# Minibinder variants against a HicA family toxin

The target is a type II toxin-antitoxin system HicA family toxin from Sphingobacteriaceae, possibly a single domain of it: MLTITNHTLEKLEMLLKTAGYRVRYEKGNFKTGACLLQSSRVVVVNKFANLESKIASVAELARTLEIDHNLLDDKQVAFLHQLKQTTLQL

The starting design is a 68-residue minibinder: QTLEERNQQAINKILIFARIFVEDEIPKSSREETVDFIVRSYQAMRKLGASKEQLKELLDIFADFLNQ

The two are predicted to dock like this:
Amino acid sequence: MLTITNHTLEKLEMLLKTAGYRVRYEKGNFKTGACLLQSSRVVVVNKFANLESKIASVAELARTLEIDHNLLDDKQVAFLHQLKQTTLQL
Amino acid sequence: QTLEERNQQAINKILIFARIFVEDEIPKSSREETVDFIVRSYQAMRKLGASKEQLKELLDIFADFLNQ
């Protein structure tokens, strides 16, 4: 499904950034998540997670967060569509 | 993962977002909005079983704001 590479993680980060999310990497004992602060949309990624875990958690956020497709280019829309197809499997 | 572990992860996430709030949101927020964030964060952390040290960490994050 998703290739476990830094390139894949960078694509996920760019998708979220283009959708208006700030992506931050933080150390600590917490699960990667997003929060709508007063005026900011922030995704905080656990820096200690391995590459596979980072990709899995950020991909899950991309599937569940509201993302305005009008902000995305065609490749990013296709990528988002690919991500969402994995959540439709029975 | 135990309930305690899940709660501690949630507490730590609140503290991370509190630091981001101080960095980015205080200039854009009214004093009332900032106090509301602090109070809601404090109450959520208590409900999750935060230690006295963790609750102090939240207040320390906002120390400059609170001393104005």

The target site combines hydrophobic strand residues (A34, C35, V42, V44), two strand arginines (R22, R24) and loop segments at N29–K31 and L37–S40. Binder helix 1 supplies most contacts, while helix 2 reaches target Q38. All structures and outcomes are computed, and none is measured.

Each variant is compared with its parent, the best design so far. Residues belong to the binder unless labelled as the target's.

## Helix 1 across the site

Q9N+F17A has a predicted loss of affinity. In the parent, Q9 hydrogen-bonds to target N29 and lies against target F30 and K31, while F17 covers target A34, C35, L37, V42 and V44. Removing the ring plausibly costs hydrophobic contact, but the variant cannot be placed reliably, so neither mutation's effect is visible.

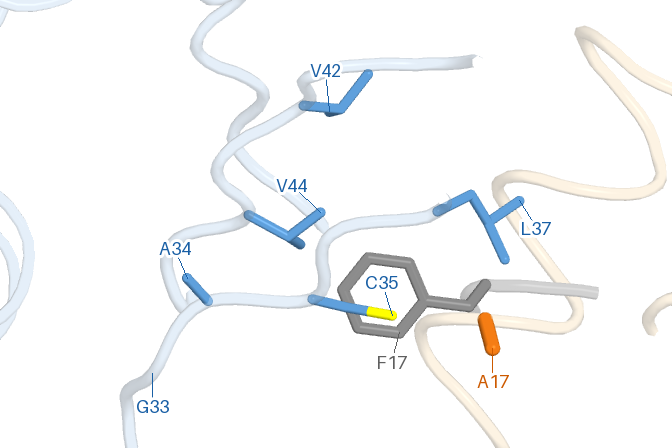
F17A beside target A34, C35, L37, V42 and V44, with the old side chain gray, the new one orange and target residues blue. The close-ups each come from a single predicted structure, whose polar contacts are dashed; the text goes by what most predictions agree on, which may be fewer bonds.

Predicted binding for Q9E+I20F is weaker than the parent's. The mutations put a charge beside target N29 and a bulky ring where isoleucine meets target R24, L37 and V42. Either could fit poorly, although the variant's binding geometry is uncertain.

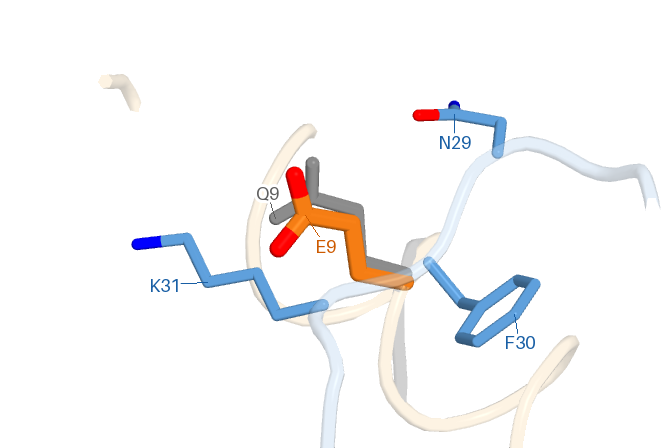
Q9E near target N29, F30 and K31, with the variant laid onto the parent's pose.

N12G+E25D is expected to weaken binding. Glycine removes the side chain that hydrogen-bonds to the backbone of target N29, and aspartate shortens one that touches target L37 and hydrogen-bonds to target S39 and S40. No dependable complex emerges, and the two effects cannot be separated.

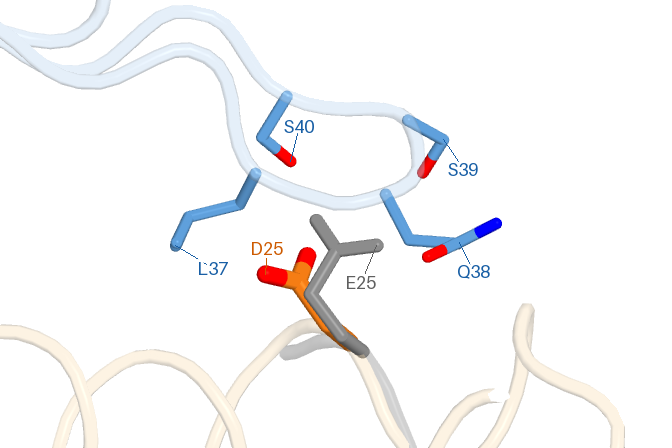
E25D near target L37, S39 and S40, with the variant superimposed on the parent's pose.

## Helix 2 at target L37 and Q38

E33A+F37P performs about on par with the parent in the predictions. A33 hydrogen-bonds to target Q38 through its own backbone, and P37 rests against target L37 and Q38, where phenylalanine only grazed the leucine. F21 gains contact with target L37, while E25 loses its contacts with target L37 and S39. These changes may offset each other, and the starting design remains the parent.

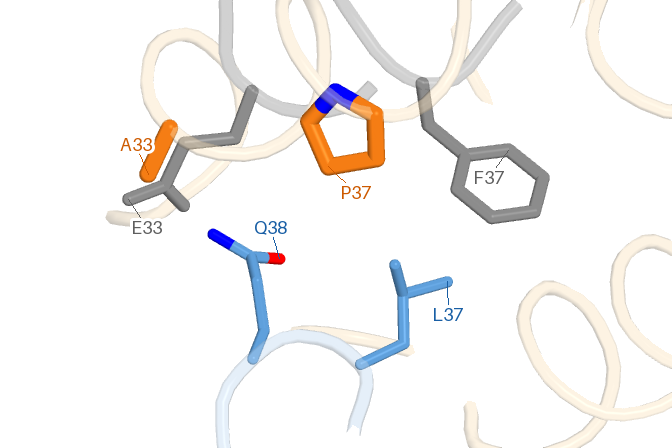
F37P and E33A beside target L37 and Q38.

## Target F30 and the neighbouring strands

K13L+D24E is predicted to strengthen binding greatly. Lysine only brushes target F30, K31 and G33, whereas leucine settles against target F30 and V44, a hydrophobic surface that should suit it better. The longer E24 keeps the salt bridge to target R22 and adds one to target R24. Either mutation may drive the gain, and both are carried forward.

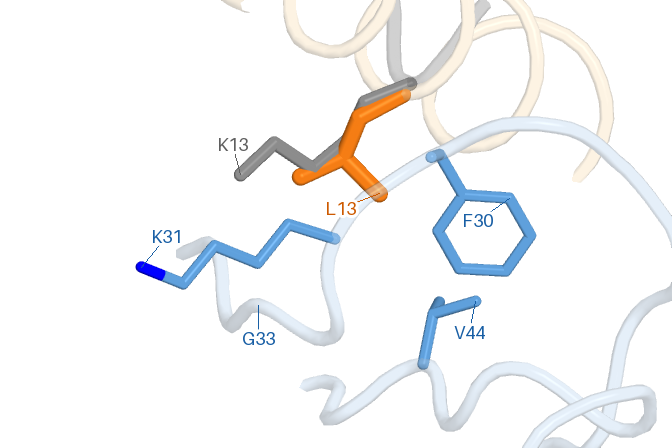
K13L beside target F30, K31, G33 and V44.

With Q9A+L13G, modelled binding weakens sharply. A9 still touches target F30 but loses the hydrogen bond to target N29. G13 gives up target V44 and scarcely reaches target F30, and I20 loses target L37. Reduced packing is a likely cause, and glycine may also destabilize the helix.

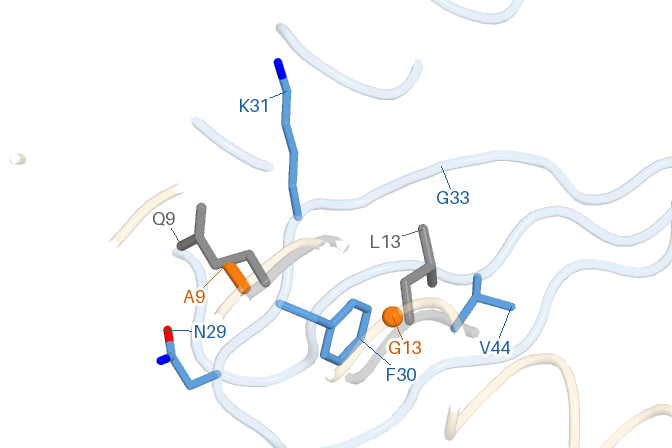
Q9A and L13G beside target N29, F30 and V44.

The predicted outcome of L13A+F17I is a large loss of affinity. A13 retains only marginal contact with target F30, and I17 finds no stable partner where the ring met target A34, C35 and V44. The smaller side chains apparently cannot span this surface, despite being hydrophobic.

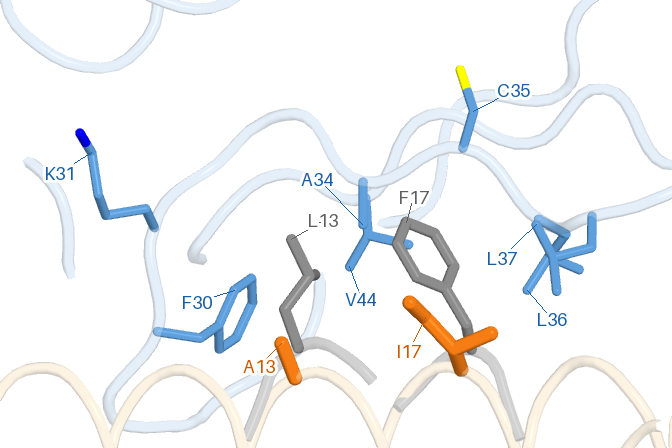
F17I and L13A near target F30, A34, C35 and V44.

## The target's N29 and Q38 loops

Computed binding strength for Q9A+E33A is lower than for the parent. A9 again loses the hydrogen bond to target N29, while A33 keeps contact with target Q38, which S29 now also touches. Because E33A is tolerated alongside F37P, Q9A is the likelier cause.

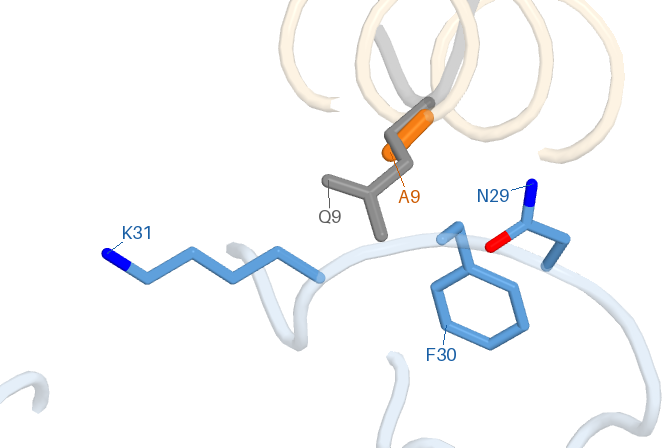
Q9A beside target N29, F30 and K31.

Q9L+K28N weakens predicted binding. Leucine preserves packing against target N29 and F30 but cannot form glutamine's hydrogen bond, suggesting that bulk alone is insufficient. N28 just reaches target S39, where lysine had no lasting contact, and I16 loses target E26, so other changes may contribute.

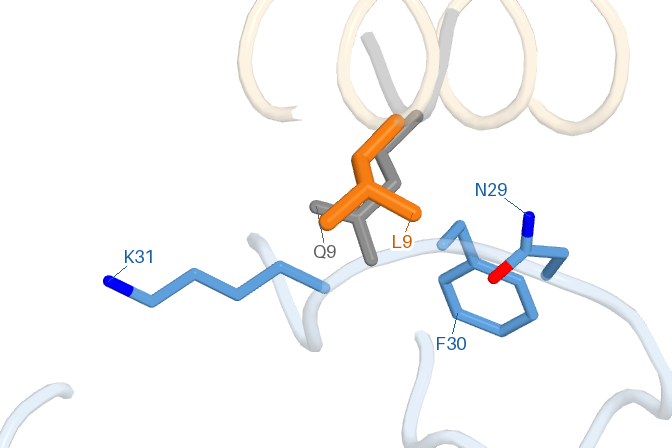
Q9L beside target N29, F30 and K31.

Q9G+F37P is predicted to perform far worse than the parent. G9 loses the hydrogen bond and most packing at target N29 and F30. P37 keeps target L37 and adds target Q38, but I20 and E25 lose target L37, and E25 no longer hydrogen-bonds to target S40. Both new residues are poor helix formers, which may compound these losses.

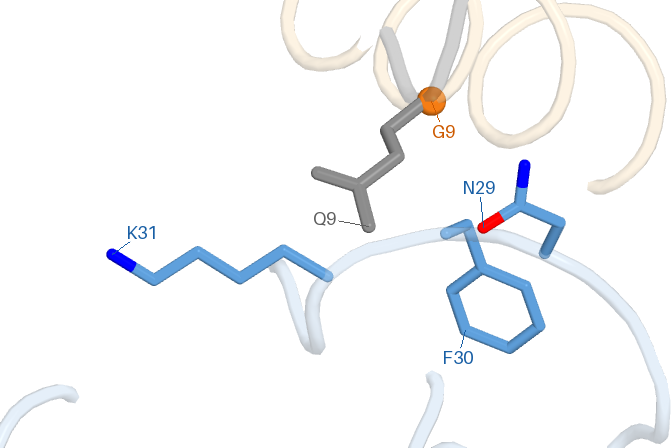
Q9G beside target N29, F30 and K31.

E25D+D36N is computed to strengthen binding substantially. D25 trades glutamate's contact with target L37 for a salt bridge to target R22, and sits against target S40 while keeping that hydrogen bond. Neutral N36 meets target Q38, where aspartate had no steady partner. F17 gains target V42 and R40 gains target L37, while I20 loses target L37 and E33 loosens from target Q38.

Both mutations join the parent. E25D also appears in the weaker variant with N12G, so its value may depend on the surrounding sequence, or the accompanying mutations may account for the difference.

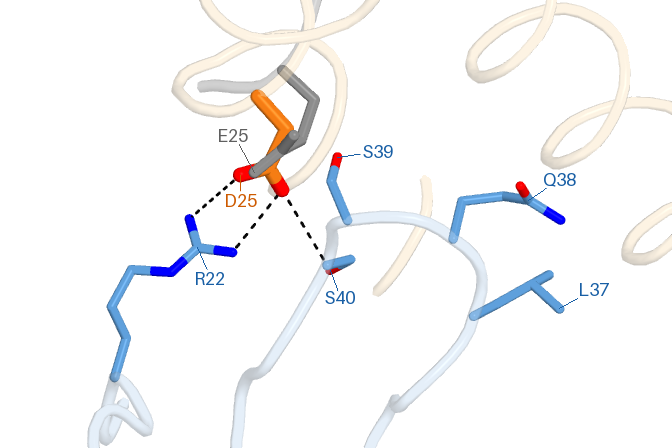
E25D beside target R22, L37 and S40.

## The hydrophobic strand surface

With Q9D+L13F, predicted binding falls steeply. D9 loses the hydrogen bond to target N29 and only skims that loop. F13 retains leucine's partners and adds target G33, A34 and C35, but F17 loses target A34 and V44 while gaining target L37, suggesting that the rings compete for space. K28 also approaches the like-charged target R22.

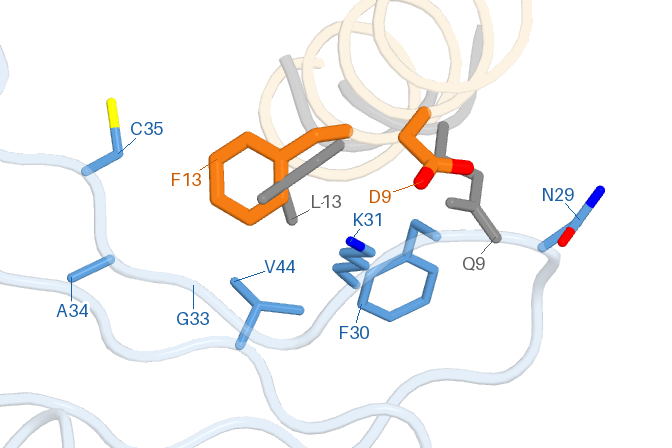
L13F and Q9D near target N29, F30, A34, C35 and V44.

For I20Q+S29Y, the prediction is a large loss of affinity. In the parent, I20 lies against target R24, and S29, in a binder loop, hydrogen-bonds to target S39. Added polarity at the first position or bulk at the second could disrupt these contacts, but the variant's placement is too uncertain to tell.

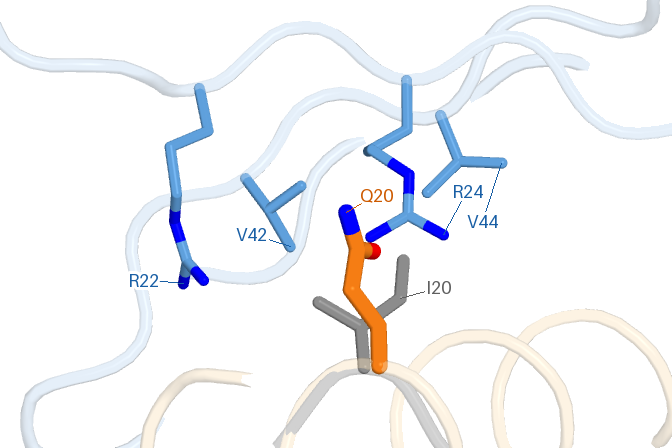
I20Q near target R22, R24, V42 and V44, with the variant laid onto the parent's pose.

Modelled binding for F17H+K56A is weaker than the parent's. Histidine keeps the contacts with target A34, C35, V42 and V44 and adds a hydrogen bond to the backbone of target C35. However, D25 loses its hydrogen bond to target S40, and K28 nears target R22. Position 56, in helix 3, has no stable target contact in either form, so the more polar ring is the likelier cause.

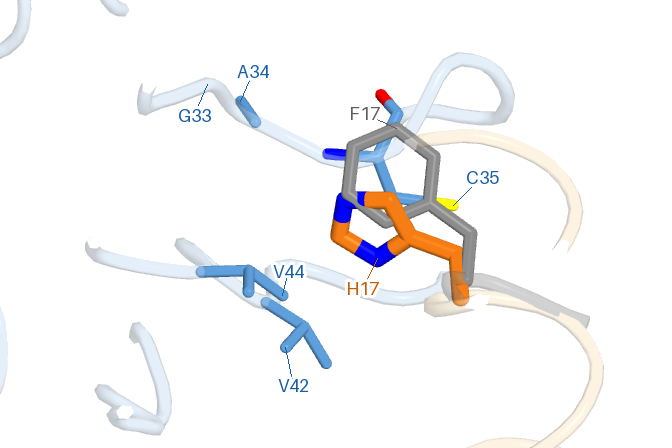
F17H beside target A34, C35, V42 and V44.

## Charged positions around the site

R6A+E33A has essentially no effect on predicted binding, and the parent is retained. Position 6 makes no lasting target contact before or after. E33 only grazes target Q38 and S39, and alanine still grazes the latter. Both side chains appear dispensable here, even though R40 loses target L37.

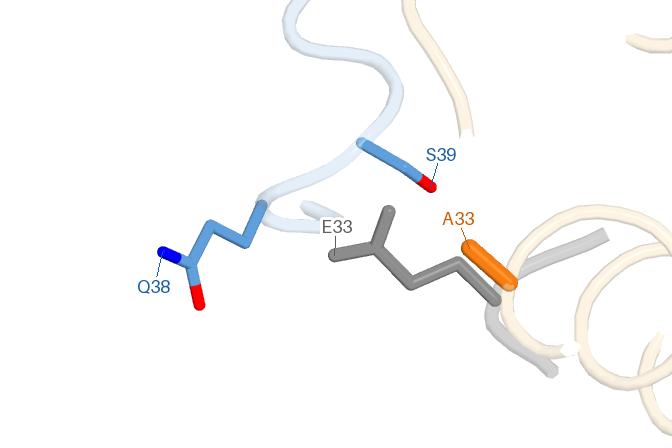
E33A beside target Q38 and S39.

E23D+E24D is expected to perform far worse than the parent. D23 loses the salt bridge to target R24, whereas D24 still pairs with both target arginines. R40 again loses target L37. Since charge is conserved, insufficient reach at position 23 is a plausible explanation, although neither mutation is tested alone.

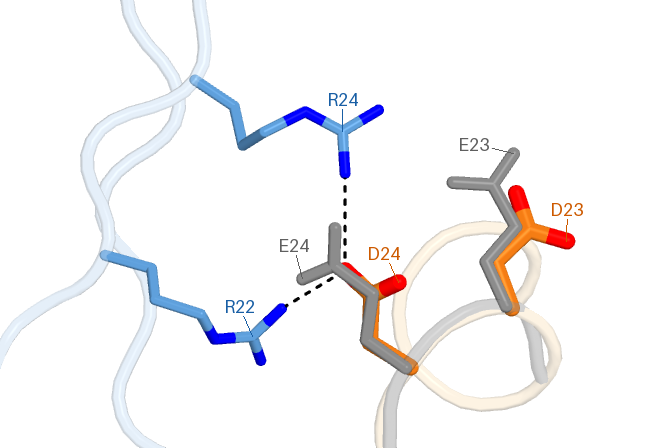
E24D and E23D beside target R22 and R24.

## The interface as a whole

The best design carries K13L+D24E+E25D+D36N and is predicted to bind far better than the start, with a confidently modelled interface: QTLEERNQQAINLILIFARIFVEEDIPKSSREETVNFIVRSYQAMRKLGASKEQLKELLDIFADFLNQ

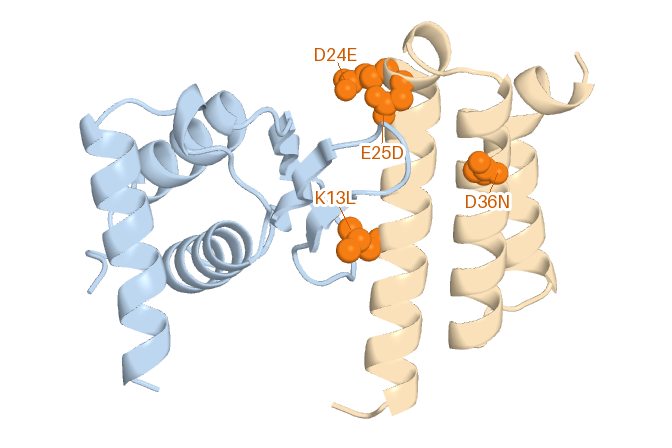
The final complex, with the target pale blue, the binder pale orange and side chains that differ from the start as orange spheres.

Because mutations come in pairs, preferences at single positions are inferences. The predictions favor a hydrophobic face on helix 1, with leucine at 13 and isoleucine at 16 against target F30 and V44, phenylalanine at 17 over the strands, and isoleucine at 20 against target R24. At one end of this face, the amides of Q9 and N12 hydrogen-bond to target N29. At the other, glutamates at 23 and 24 and aspartate at 25 engage the target arginines. Small polar residues at 29 and 36 meet target S39 and Q38, while positions 6 and 33 tolerate alanine.

The predictions disfavor replacing Q9, shrinking L13 or making it aromatic, putting smaller or more polar residues at 17, adding bulk or polarity at 20, and shortening the glutamates at 23 and 24 together.